Antibody Fv designs against an integrase DNA-binding domain

An aspartate flanked by two glycines marked this site, on a loop of the integrase DNA-binding domain-containing protein from Pseudomonadota. Around it lay strands bearing charged and aromatic side chains, a second loop and one face of a helix.

Target sequence: MPLSDIACKRAKPKDKPYRLSDGDGLYLRVQTNGSKLWQLRYLYLDKENILSFGQYPLVSLLGARGKRDEAKKLLIAGIDPAARRKQEKITAITEARGACAA

Starting antibody Fv: VH: EVQLVQSGAEVKKPGESLKISCKGSGYLDPLSLIHWVRQAPGQRLEWMGSIIVLNRKPAYNQKFKDRFVFSLDTSVSTAYLQISSLKAEDTAVYYCARQEFYDRDYWGQGTTVTVSS VL: DIQMTQSPSSVSASVGDRVTITCSASQGIDDYLNWYQQKPGKAPKLLIYHASILASGVPSRFSGSGSGTDFTLTISSLQPEDFATYYCQYQKGSRATFGGGTKLEIK

All structures and binding effects here were computed, not measured, and may be mistaken. Numbering runs sequentially along each chain. Binder residues carry VH or VL, and unprefixed residues belong to the target.

In the starting model, VH CDR-H3 lay against the loop from G23 to G25, CDR-H1 against the helix at K72, L75 and I76, and CDR-H2 against L45 and D46. VL covered the strand residues R19, S21, Y27, R41 and E48. Each design was built on the best so far, the incumbent, and compared with it.

The VH R104E variant was predicted to lose much of its affinity. This CDR-H3 arginine had formed a salt bridge with D24, and with glutamate there the complex could not be modelled reliably. VH D103 already sat near D24, so the swap probably replaced a balancing positive charge with further repulsion. The starting design remained the incumbent.

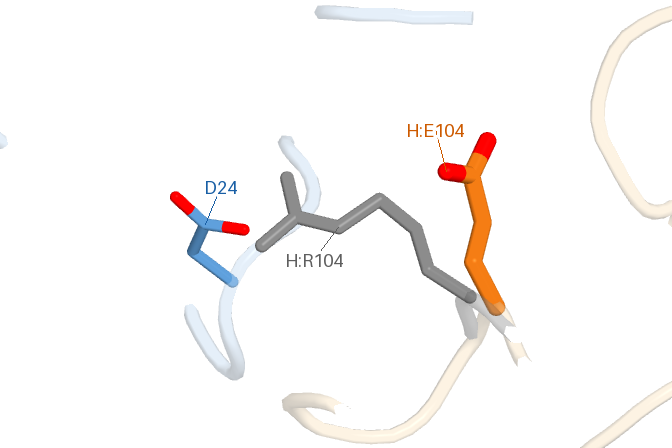
VH R104E beside target D24, with the variant laid onto the earlier design's pose, the old side chain gray, the new one orange and the target blue. Each close-up shows one of several predicted models, with close polar atoms joined by dashes; only those that persist from model to model count as bonds in the text.

Once VH L54F and VL G93F were in the sequence, predicted affinity was far lower. VH L54 in CDR-H2 had grazed L75 and I76, while VL G93 in CDR-L3 had grazed L43, D46 and E48. No dependable binding arrangement emerged. Either ring might have crowded the interface, but their effects could not be separated, and both were dropped.

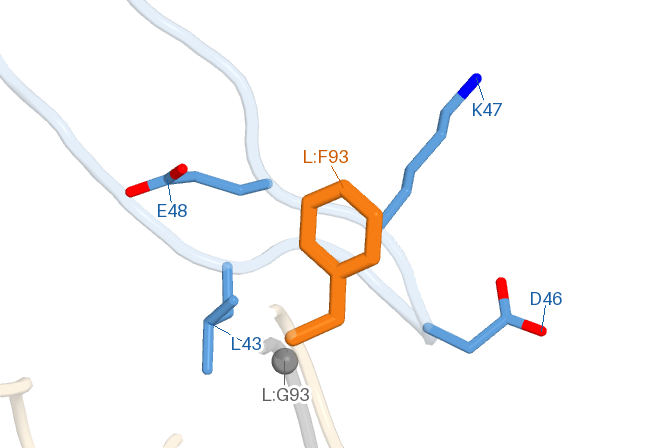
VL G93F with target L43, D46, K47 and E48.

The VH N55W variant's predicted affinity stayed about level with the incumbent's. The CDR-H2 asparagine had only brushed L45, whereas tryptophan rested on Y44, L45 and G78. The site evidently had room for a large ring, though the added contact brought no clear benefit, and the swap was not adopted.

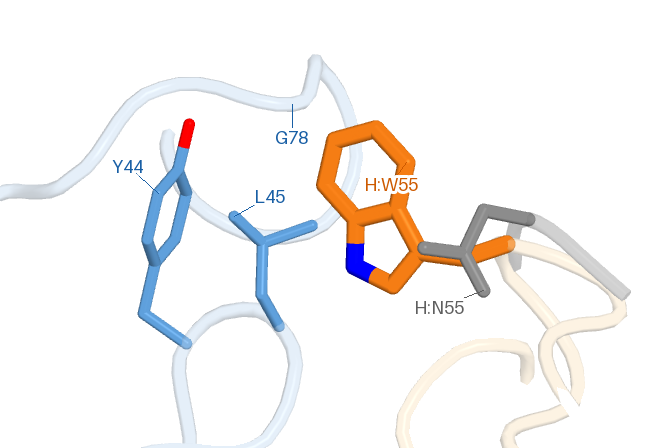
VH N55W with target Y44, L45 and G78.

VH F101W made a likely better binder. Phenylalanine at this CDR-H3 position had lain against D24 and G25. Tryptophan kept both and reached L40, Y42 and K72, so its larger ring plausibly filled the space between loop, strand and helix. The salt bridge from VH K57 to D46 disappeared, but the design still became the incumbent.

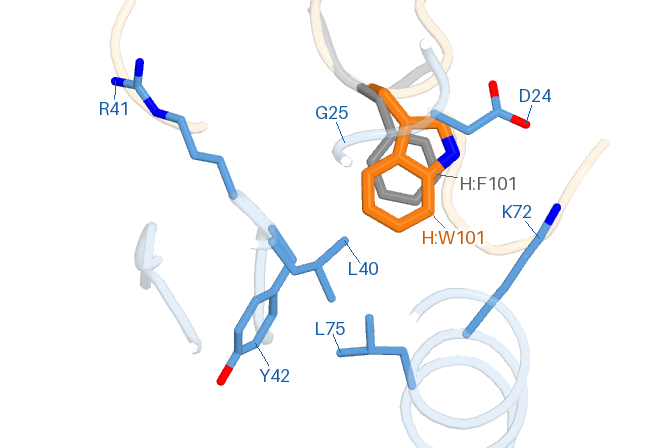
VH F101W with target D24, G25, L40, Y42 and K72.

With VH L54Y, the prediction was a far worse binder. Leucine's light touch on L75 and I76 gave way to an equally light touch on Y44, L45 and G78, and VH I52 picked up L43. These contacts did not explain so large a loss. The incumbent kept its leucine.

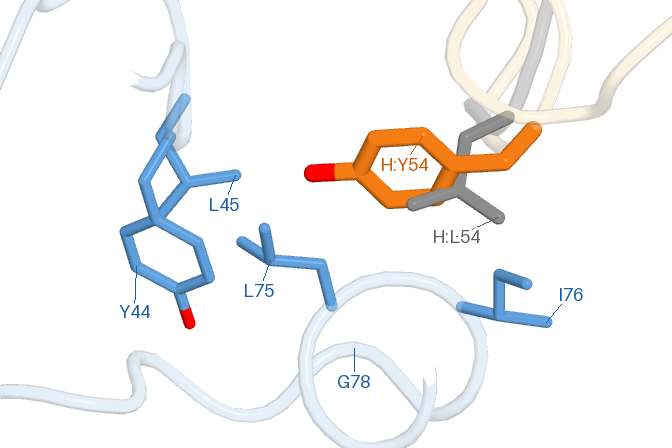
VH L54Y with target Y44, L45, L75, I76 and G78.

VH I52L left the modelled stability of the complex essentially unchanged. Isoleucine in CDR-H2 had touched L45 and D46, and leucine retained only L45. The two are equal in size and similarly nonpolar, which may have mattered more than their branching. Isoleucine stayed.

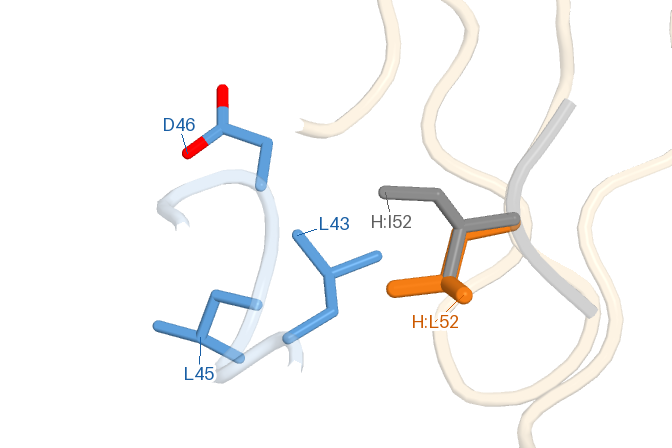
VH I52L with target L43, L45 and D46.

The VH W101E variant was expected to give up a great deal of affinity. Glutamate still touched D24 and formed a salt bridge with K72, but the ring's contacts with G25, L40 and Y42 vanished, as did a salt bridge from VH D29 to K72. In effect the lysine changed partners while the packing was lost, and the new charge beside D24 probably added to the cost. Tryptophan was retained.

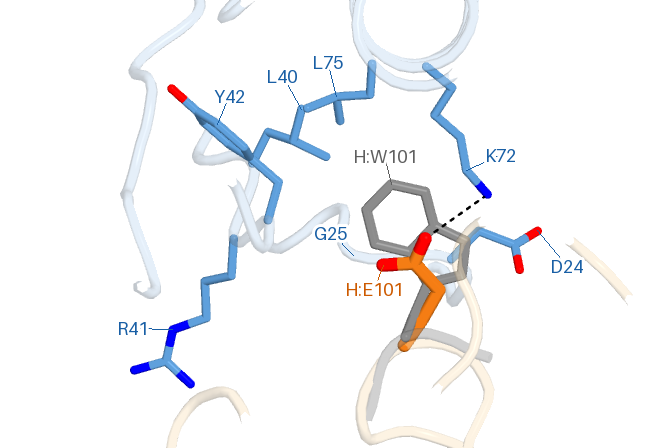
VH W101E with target D24, G25, L40, Y42 and K72.

With VH L54D in place, computed affinity fell sharply. Leucine had made marginal contact with L75 and I76, and the aspartate variant yielded no trustworthy pose. A charge may have been poorly suited to that nonpolar helix face, or leucine may have helped shape CDR-H2. The swap was discarded.

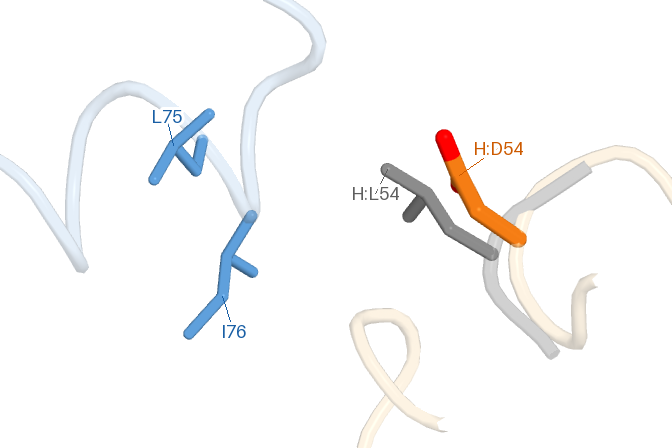
VH L54D with target L75 and I76.

The affinity of a variant with VH L54K and VL Y32E was predicted to sink below the incumbent's. Lysine went beyond leucine's faint contact, lying against I76 and hydrogen bonding to its backbone, and VL S94 gained a backbone hydrogen bond with D46. In CDR-L1, however, VL Y32 had packed against E48 and hydrogen bonded to it, and glutamate put a like charge there instead. Repulsion was a plausible cause, but neither swap was tested alone. Neither was kept.

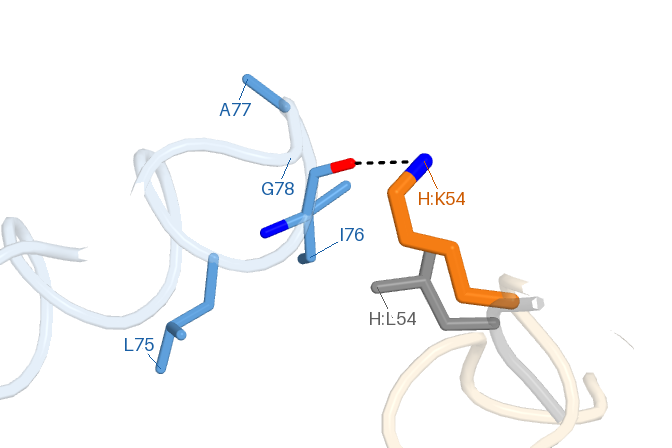
VH L54K with target L75, I76, A77 and G78.

VH L31F with VL G93P gave a binder likely on par with the incumbent. In CDR-H1, phenylalanine held leucine's contacts with L75 and I76 but not K72. Proline settled against L43, D46 and K47, where glycine had skimmed L43 and E48. VH P30 gained I76 and VH L54 gained Y44 and L45, while the bridge from VH D29 to K72 was lost. Gains and losses may have cancelled, and the incumbent stood.

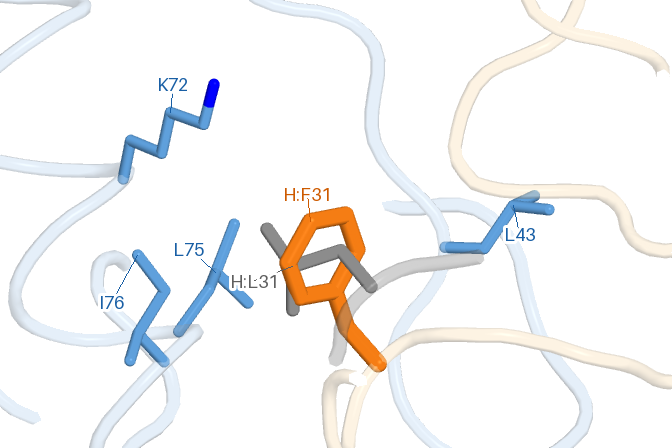
VH L31F with target L43, K72, L75 and I76.

Combining VH N55W and VL G93A probably made a better binder, by the computed comparison. Tryptophan covered L45 and G78, where asparagine had scarcely reached L45. Alanine replaced glycine's slight contacts with packing on D46 and a hydrogen bond from its backbone to E48, and VL S94 hydrogen bonded to D46. A methyl group may have steadied CDR-L3 without crowding it. The earlier neutral result for VH N55W pointed toward alanine, but that came before VH F101W, and alanine was never tested alone. Both swaps entered the incumbent.

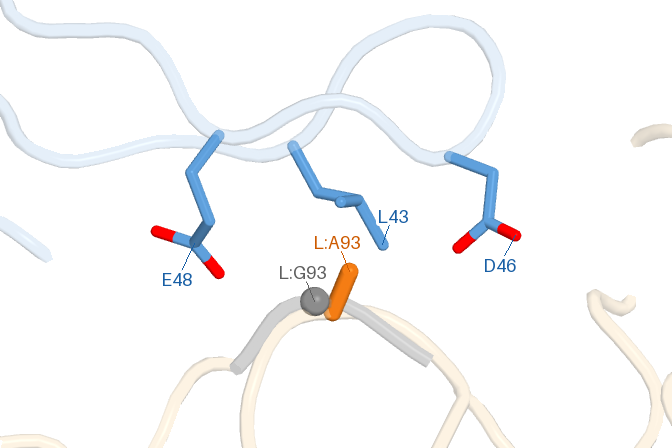
VL G93A with target L43, D46 and E48.

VL A93M strongly destabilized the predicted complex. Methionine touched L43, D46 and K47 but lacked alanine's backbone hydrogen bond to E48. VL K92 also left E48, although VL Y32 gained a hydrogen bond to it. The long side chain probably pushed CDR-L3 out of position, a reading consistent with the poor phenylalanine design and the tolerated, compact proline design. Alanine stayed.

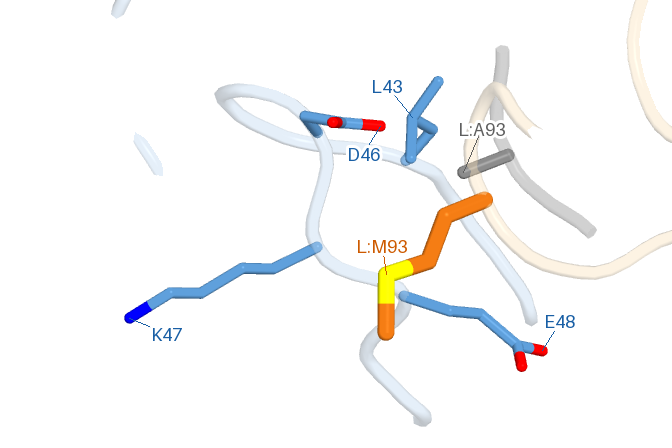
VL A93M with target L43, D46, K47 and E48.

The VL Y49Q variant was predicted to lose affinity heavily. This framework tyrosine had hydrogen bonded to S21, and glutamine made no lasting contact with the target. New contacts from VH W101 to the R41 backbone and from VL I53 to R19 did not compensate. Glutamine can form hydrogen bonds, but it seemingly lacked the ring's reach and rigidity. It was not adopted.

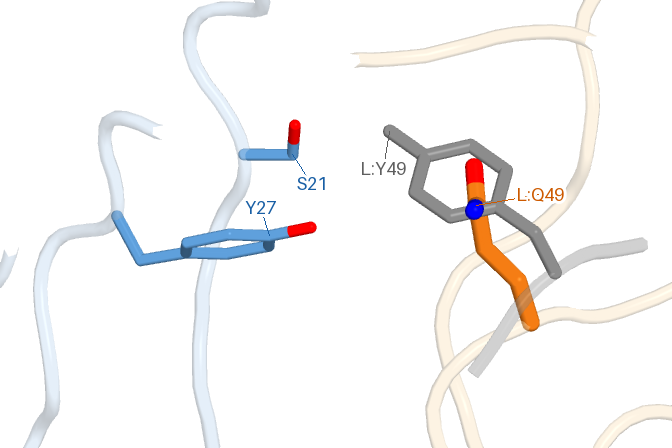
VL Y49Q with target S21 and Y27.

Once VL Y49L was introduced, expected affinity was much lower. Leucine could not make the S21 hydrogen bond and only grazed Y27. VH W101 lost Y42, despite new hydrogen bonds from VH D103 to the G25 backbone and from VL H50 to R41. Neither a polar nor a nonpolar replacement had sufficed, suggesting that the position needed a hydroxyl carried on a ring. Tyrosine remained.

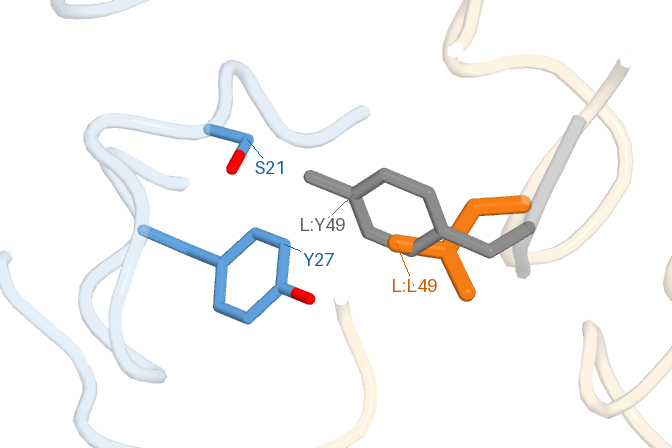
VL Y49L with target S21 and Y27.

The VL H50Y variant's predicted affinity rose above the incumbent's. Histidine in CDR-L2 had lain against Y27 and R41 and hydrogen bonded to Y27. Tyrosine gave up that bond but extended the packing to R19, and a broader aromatic face plausibly suited a tyrosine and two arginines. Elsewhere VH P30, VH I52 and VH K57 gained contact with I76, L43 and D46 respectively. The salt bridge from VL D31 to R41 was lost, along with the VH Y102 hydrogen bond and VL K92 contact with E48. This design became the incumbent.

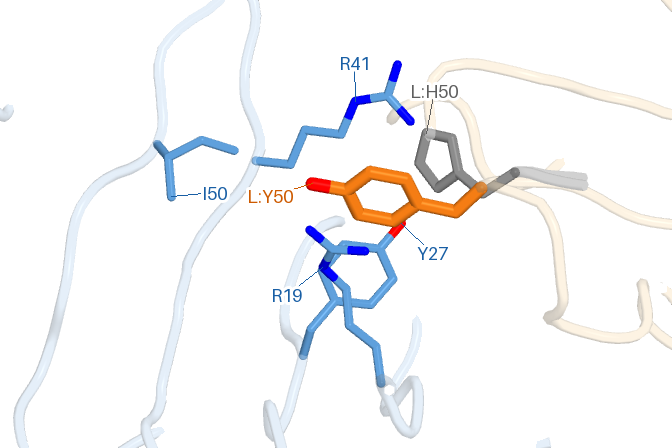
VL H50Y with target R19, Y27, R41 and I50.

VH P30A produced a binder predicted to be about as good as the incumbent. The CDR-H1 proline had rested on I76, and alanine made no persistent target contact, so that contact apparently contributed little. Proline was left in place.

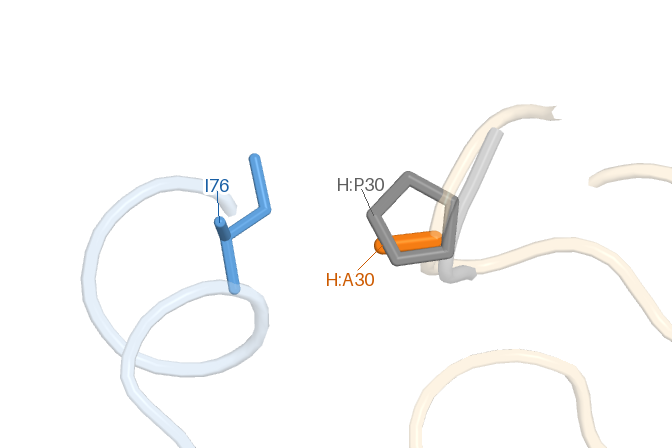
VH P30A with target I76.

The best design overall carried VH N55W, VH F101W, VL H50Y and VL G93A. It was predicted to bind far better than the start, with a confidently modelled interface.

Its sequence was: VH: EVQLVQSGAEVKKPGESLKISCKGSGYLDPLSLIHWVRQAPGQRLEWMGSIIVLWRKPAYNQKFKDRFVFSLDTSVSTAYLQISSLKAEDTAVYYCARQEWYDRDYWGQGTTVTVSS VL: DIQMTQSPSSVSASVGDRVTITCSASQGIDDYLNWYQQKPGKAPKLLIYYASILASGVPSRFSGSGSGTDFTLTISSLQPEDFATYYCQYQKASRATFGGGTKLEIK

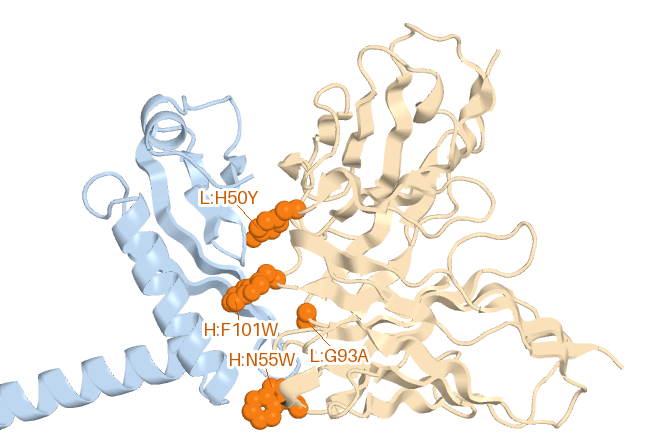
The whole final complex, with the target pale blue, the binder pale orange and side chains that differ from the start as orange spheres.

For this target, the predictions favored a positive charge at VH 104 facing D24 and a large aromatic at VH 101 spanning D24, G25, L40, Y42 and K72. On the strands they favored tyrosine at VL 49 to reach S21 and tyrosine at VL 50 across R19, Y27 and R41. Near D46 and E48 they preferred a compact residue at VL 93, with alanine doing best in company with tryptophan at VH 55. Leucine was the safest choice at VH 54, for reasons its sparse contacts left unclear, while VH 30, VH 52 and VH 55 tolerated the swaps tried. The predictions argued against new acidic side chains near D24 and, less certainly, E48, as well as bulk at VL 93 and loss of the ring at VH 101 or VL 49.